# Nanobody substitutions against molybdopterin-guanine dinucleotide biosynthesis protein A

The target, from Chloroflexales (possibly one domain of the protein): MFARVQSVEPSDGQRVRVVFTTGEEREIDLSPYIATGPIFALVRTDPAFFRTVFVDGGTVAWPNGADIDPDVLYHGRTPPWAEATLYTEESRSR

The starting nanobody, numbered sequentially along its chain: QVQLVETGGGLVQAGGSLRLSCAASGSTSSIYFVGWFRQAPGKEREFVATIIWSDDTTYYADSVKGRFTISRDNGKNMVYLQMHSLKPEDTAIYYCAAGVRGSGGTYRSKRYWGQGTQVTVSS

This is the structural model for those sequences.
Amino acid sequence: MFARVQSVEPSDGQRVRVVFTTGEEREIDLSPYIATGPIFALVRTDPAFFRTVFVDGGTVAWPNGADIDPDVLYHGRTPPWAEATLYTEESRSR
Amino acid sequence: QVQLVETGGGLVQAGGSLRLSCAASGSTSSIYFVGWFRQAPGKEREFVATIIWSDDTTYYADSVKGRFTISRDNGKNMVYLQMHSLKPEDTAIYYCAAGVRGSGGTYRSKRYWGQGTQVTVSS
């Protein structure tokens, strides 16, 4: 029922390969999840920092304390509150 | 397992300097970053600085850039946070944290924390 991240490896761009405790392996585009928020600024703007991703507490995390909810990763959906935030940020153009 | 011990905290006047040390011991060959975090009374723990073990690349929170420097002793498991131009808002418990990857696919990555060291900056 609860899927947790067992391992993570960075791949192309802002994508990662994740193995869940269910045994399922997926390649996931993290860009929607890291697009906003000050804690994700390094993650989204510095490719070398993005590649420091690791597993902490059963999910994808970075050395500055940023992390992503494992349920969001497993279901492949943006939560409603994150959709509103992501839409606003994407509308502003980078 | 990794054990982390912070030292070097204390009381210092605003504008002063302090150097924190973090000694890592145990299964340290799996470390891939060490960082400093801090927590002021009534506030959430916040990121301060980190150093990536493979290439010594450093990253800082905006609030400390230009004032704090993270470094490590090559060939040793010692990490330092040199703090200059300290302000009363830098008052906090400072924690060392290490990111560790387990060997093979049977171990999870994990973050280890030290006990913390108090830094108090008086005006």

The site combines helical target residues (Leu42, Phe49, Thr52), strands (Phe54 to Asp56, Trp62) and a loop (Pro63, Asn64). Every structure and binding outcome here is computed, and none is measured. Each trial alters the incumbent, the best binder so far, and substitutions always refer to the binder.

## CDR1, CDR2 and the binder's salt bridge

Trial 1. What is your best estimate: do p.Tyr59Asn and p.Arg101Ser strengthen, weaken or preserve binding?

Prediction: They weaken it greatly. Tyr59 in CDR2 rests against target Leu42, Asp46 and Phe49, while Arg101 in CDR3 only grazes target Val8. The variant has no reliable pose, perhaps because small, polar asparagine cannot cover that largely hydrophobic patch.

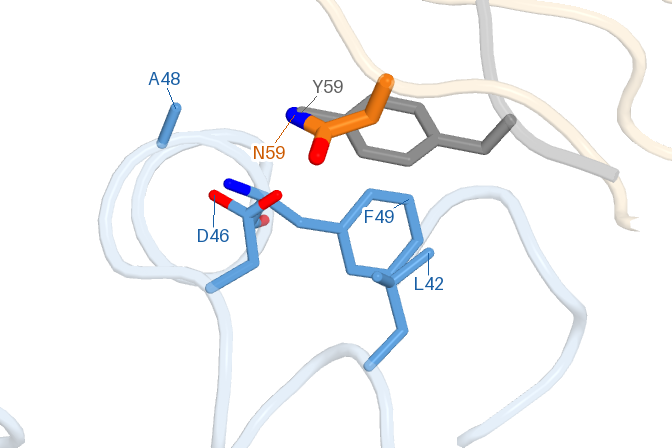
Close-up of p.Tyr59Asn, with the old side chain gray, the new one orange, and target Leu42, Asp46, Ala48 and Phe49 blue. Only one of the repeated predictions is pictured each time, with dashes for its possible hydrogen bonds; some don't hold up in repeat predictions, and the text doesn't count them.

Trial 2. Does the variant with p.Thr50Asn and p.Tyr59Arg gain or lose affinity?

Prediction: It loses a great deal. Thr50 in CDR2 lies against target Pro63, and asparagine lacks its methyl group. Arginine might seem a partner for target Asp46, but it replaces the ring beside target Phe49. No dependable complex emerges.

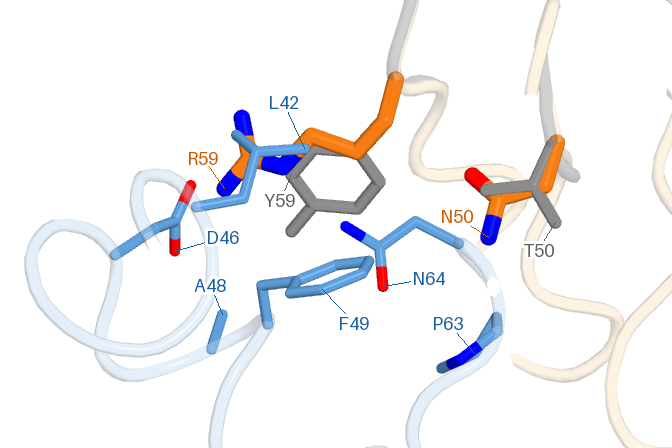
p.Tyr59Arg and p.Thr50Asn with target Leu42, Asp46, Phe49 and Pro63.

Trial 3. After p.Tyr32Arg and p.Arg111His, how well does this binder bind?

Prediction: Probably far less well. Tyr32 in CDR1 contacts target Phe54. Arg111 in CDR3 forms a salt bridge with target Asp56 and a hydrogen bond to the target's Trp62 backbone. Histidine, shorter and mostly neutral, is unlikely to do both, and the binder's placement becomes uncertain.

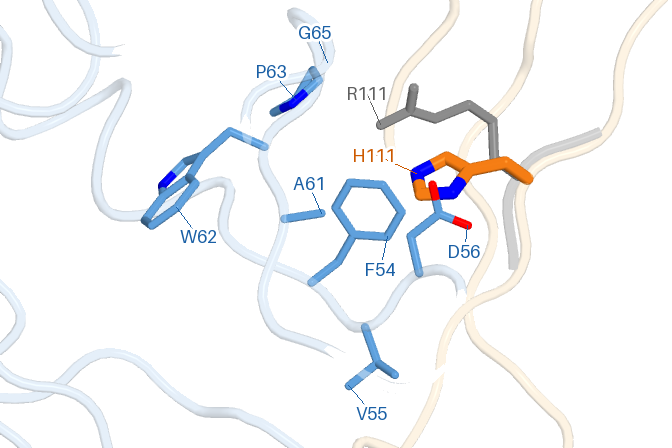
p.Arg111His with target Asp56 and Trp62.

Trial 4. Do p.Phe33Val and p.Arg111Ser make this a weaker binder?

Prediction: Yes, much weaker. Phe33 in CDR1 spans target Phe54 and Pro63. Valine offers less surface, and serine has no charge for target Asp56. Either loss could explain why the model cannot settle on a pose.

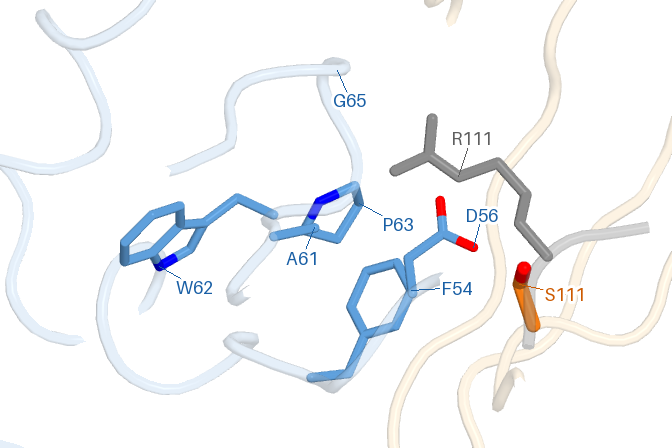
p.Arg111Ser with target Phe54, Asp56 and Trp62.

Trial 5. Do p.Tyr59Ile and p.Ser109Thr strengthen the binder's hold?

Prediction: No, binding gets much weaker. Isoleucine is hydrophobic but lacks tyrosine's flat face, while threonine adds a branch where Ser109 meets target Phe54. With no trustworthy pose, neither can be singled out.

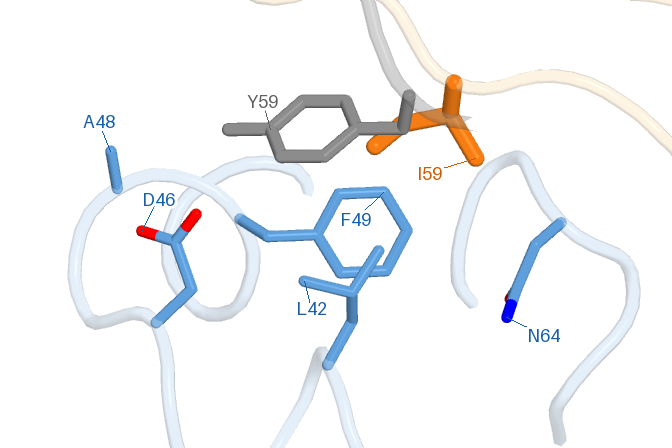
p.Tyr59Ile with target Leu42, Asp46 and Phe49.

Trial 6. Would you estimate that p.Ile52His, p.Tyr59Arg, p.Arg101Phe and p.Arg111Tyr strengthen, weaken or preserve binding?

Prediction: They weaken it sharply. Binder Ile52, which touches target Thr52, turns polar, and the peripheral Arg101 turns aromatic. The Tyr59 ring and Arg111 charge also go, plausibly the larger costs. No credible pose remains.

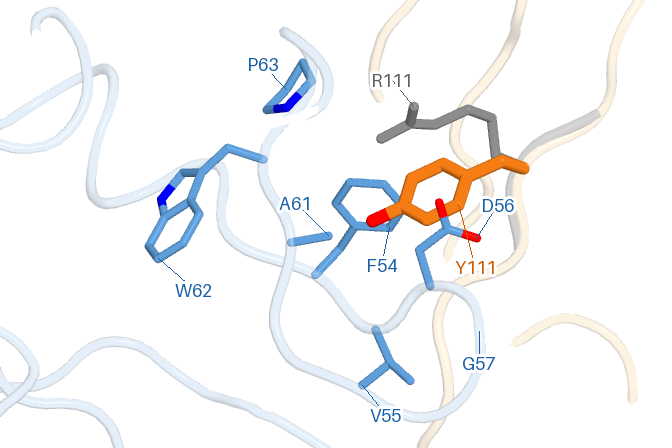
p.Arg111Tyr with target Asp56, Trp62 and Pro63.

Trial 7. With p.Phe33Met and p.Tyr59Asp, is affinity gained or lost?

Prediction: Much is lost. Flexible methionine replaces the ring against target Phe54 and Pro63, and aspartate brings a negative charge near target Asp46, where it may be repelled. The modelled docking is unreliable.

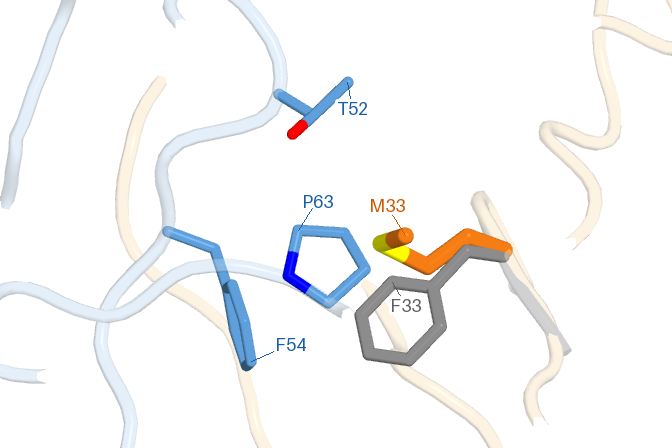
p.Phe33Met with target Thr52, Phe54 and Pro63.

Trial 8. How well does the binder bind after p.Tyr32Asn and p.Phe33Tyr?

Prediction: Probably much worse. Both original rings lean on target Phe54. One disappears and the other acquires a hydroxyl, which may suit this nonpolar surface poorly. The variant finds no convincing position, so the starting design remains the incumbent.

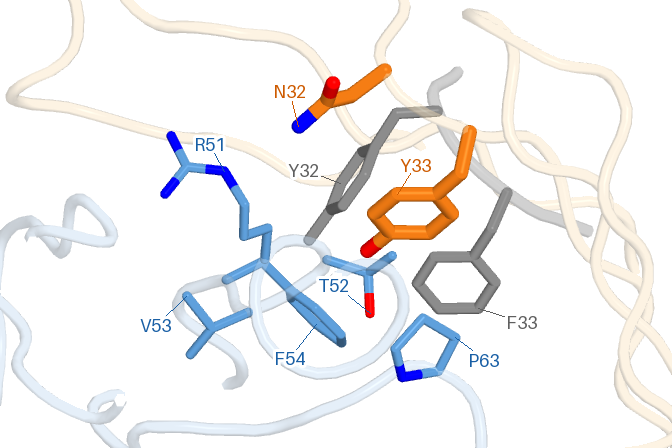
p.Phe33Tyr and p.Tyr32Asn with target Thr52, Phe54 and Pro63.

## CDR3 and the target's strand

Trial 9. Do p.Asp56Gly, p.Val100Thr, p.Thr106Gly and p.Lys110Arg make the binder weaker?

Prediction: No, stronger. Binder position 56 in CDR2 makes no stable contact before or after. In CDR3, Thr100 now brushes target Phe54, and Gly106 target Gln6 and Ser7. Where Lys110 only grazed target Val55, arginine lightly touches target Phe54 through Gly57. A closer fit along the strand may help, though no single substitution can take credit. All four carry forward.

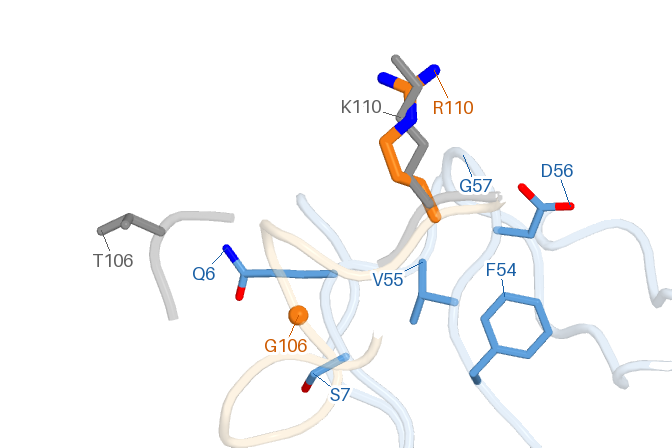
p.Thr106Gly and p.Lys110Arg with target Gln6, Ser7 and Phe54 to Gly57.

Trial 10. Do p.Ser103Tyr and p.Tyr107Ser tighten the hold on the target?

Prediction: Yes, they strengthen binding. CDR3 position 103 has no lasting contact with either side chain, and position 107 gives up a faint touch on target Gln6. The contacts do not explain the gain. Both substitutions join the incumbent.

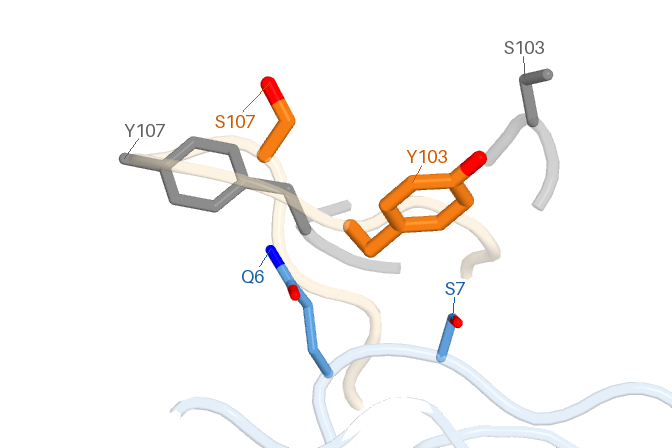
p.Tyr107Ser and p.Ser103Tyr with target Gln6 and Ser7.

Trial 11. By your estimate, do p.Tyr32Phe and p.Gly104Pro strengthen, weaken or preserve binding?

Prediction: They strengthen it. In the incumbent, Tyr32 contacts target Thr52 and Phe54 and hydrogen-bonds to the former's backbone. Phenylalanine keeps the packing without that bond. Proline loses glycine's light contact with target Gln6 but may stiffen CDR3. Elsewhere, Arg101 gains a hydrogen bond to the target's Arg51 backbone, while Ser109 loses a backbone bond to target Gly57. Both substitutions are kept.

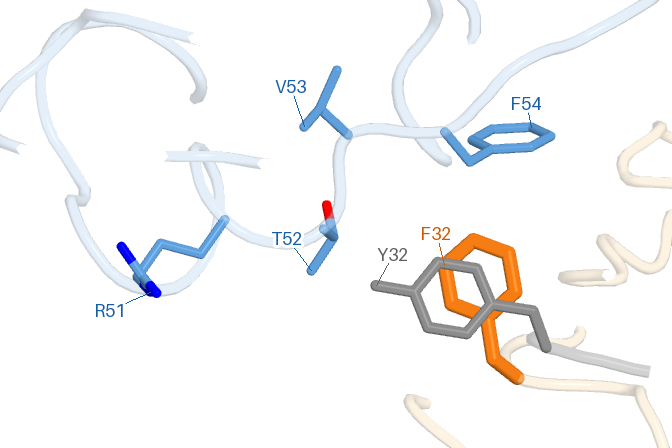
p.Tyr32Phe with target Arg51, Thr52 and Phe54.

Trial 12. Does the variant with p.Phe32Tyr and p.Thr100Gly gain or lose affinity?

Prediction: It loses heavily. Tyrosine restores the hydrogen bond to target Thr52, but positions 32 and 100 both lose touch with target Phe54. Arg111 also loses hydrogen bonds to target Asp56 and Pro63. Since earlier incumbents accommodate Tyr32, glycine loosening CDR3 is a plausible cause, though it is not tested alone.

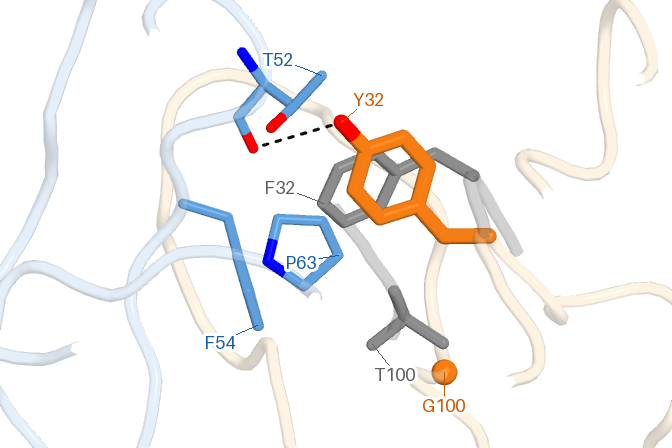
p.Phe32Tyr and p.Thr100Gly with target Thr52, Phe54 and Pro63.

## Around target Phe49, Phe54 and Val55

Trial 13. After p.Phe33Asp and p.Arg110Gly, how well does this binder bind?

Prediction: Probably far less well. Aspartate puts a charge where Phe33 covers target Phe54 and Pro63. Arg110 pairs backbone to backbone with target Val55, a bond glycine could make but might hold less steadily. No reliable pose is found.

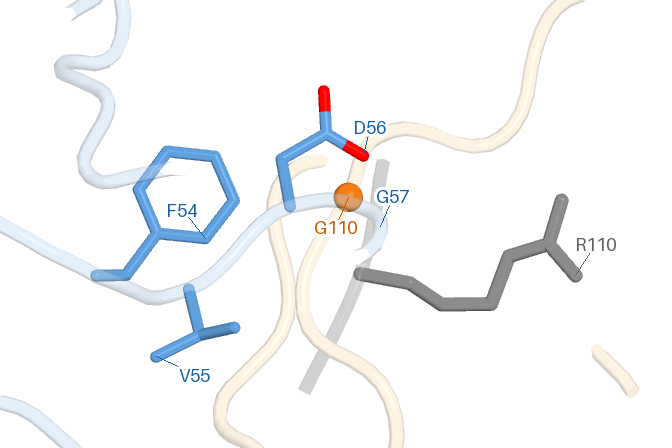
p.Arg110Gly with target Phe54 to Gly57.

Trial 14. Do p.Phe32Pro, p.Phe33Leu, p.Thr50Glu and p.Arg110Tyr make this a weaker binder?

Prediction: Yes, far weaker. Both CDR1 rings on target Phe54 vanish, a charge replaces Thr50 beside target Pro63, and the residue paired with target Val55 changes. The pose is too uncertain to apportion blame.

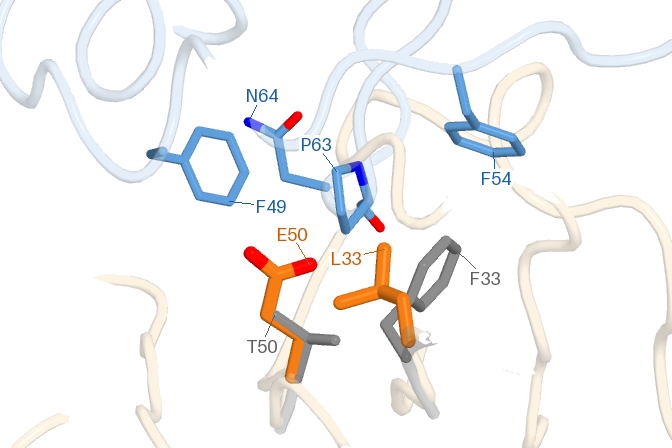
p.Thr50Glu and p.Phe33Leu with target Phe49, Phe54, Pro63 and Asn64.

Trial 15. Do p.Phe33Tyr and p.Tyr59Gly strengthen the binder's hold?

Prediction: No, binding weakens greatly. Position 33 again gains a hydroxyl near target Phe54 and Pro63, while glycine leaves no side chain to cover target Leu42 and Phe49. The model gives no dependable arrangement.

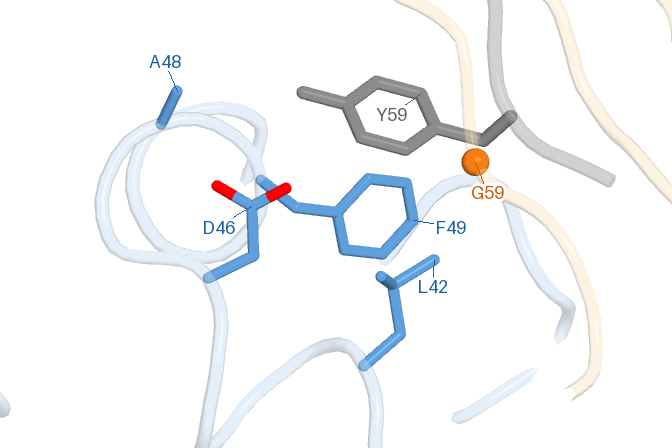
p.Tyr59Gly with target Leu42, Asp46 and Phe49.

Trial 16. What would you estimate for p.Phe32Asp and p.Ser109Gly: stronger, weaker or preserved binding?

Prediction: Much weaker. Aspartate loses the ring's contacts with target Thr52 and Phe54. Ser109 touches target Val55 and hydrogen-bonds to its backbone, whereas glycine pairs with target Gln6 instead. Gly106 and Arg108 also engage target Gln6, and Pro104 meets target Val19. CDR3 appears to shift, and its new contacts do not compensate.

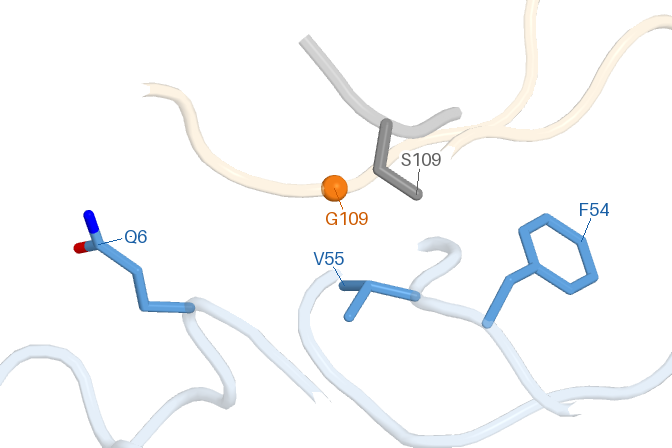
p.Ser109Gly with target Gln6, Phe54 and Val55.

Trial 17. With p.Phe33His and p.Tyr59His, does the binder gain or lose affinity?

Prediction: It loses a great deal. His33 still contacts target Phe54 and Pro63, and His59 keeps target Phe49 but loses target Leu42. Smaller, more polar rings probably suit these hydrophobic surfaces less well, even where contact survives.

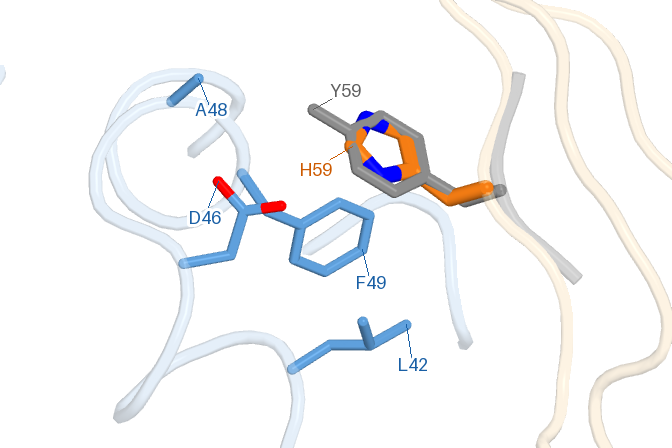
p.Tyr59His with target Leu42, Asp46 and Phe49.

## The whole interface

The best design comes from trial 11 and carries the substitutions of trials 9, 10 and 11. It has a confidently modelled interface and is predicted to bind far better than the start.

Its sequence: QVQLVETGGGLVQAGGSLRLSCAASGSTSSIFFVGWFRQAPGKEREFVATIIWSDGTTYYADSVKGRFTISRDNGKNMVYLQMHSLKPEDTAIYYCAAGTRGYPGGSRSRRYWGQGTQVTVSS

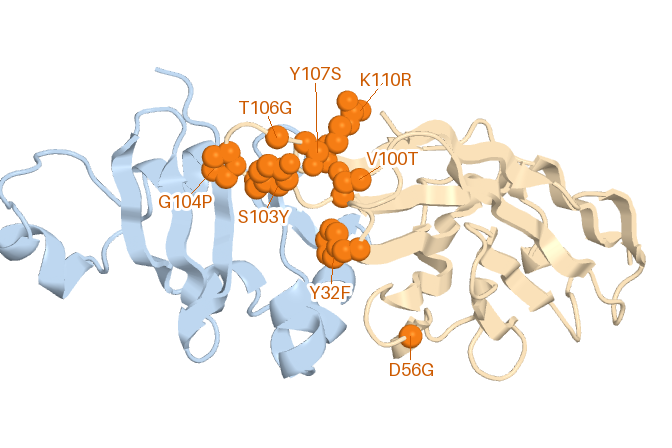
The final complex, with the target pale blue, the binder pale orange, and side chains that differ from the start as orange spheres.

The predictions favor large aromatic side chains on the target's nonpolar patches: binder Phe32 on target Thr52 and Phe54, Phe33 on target Phe54 and Pro63, and Tyr59 on target Leu42 and Phe49. Binder Thr50 adds contact with target Pro63, and framework Phe37 and Phe47 meet target Asn64.

In CDR3, they favor long, positive Arg111 for its salt bridge with target Asp56 and hydrogen bonds to the target's Trp62 and Pro63 backbone. Binder Ser109 and Arg110 bond to the backbone of target Val55, and Arg101 to that of target Arg51 through Val53.

They disfavor small or charged replacements for the rings, loss of the Arg111 charge, and glycine at binder positions 100, 109 or 110, although each verdict rests on combined substitutions. The predicted gains come from keeping the core contacts while varying mostly the CDR3 residues that have little direct contact with the target.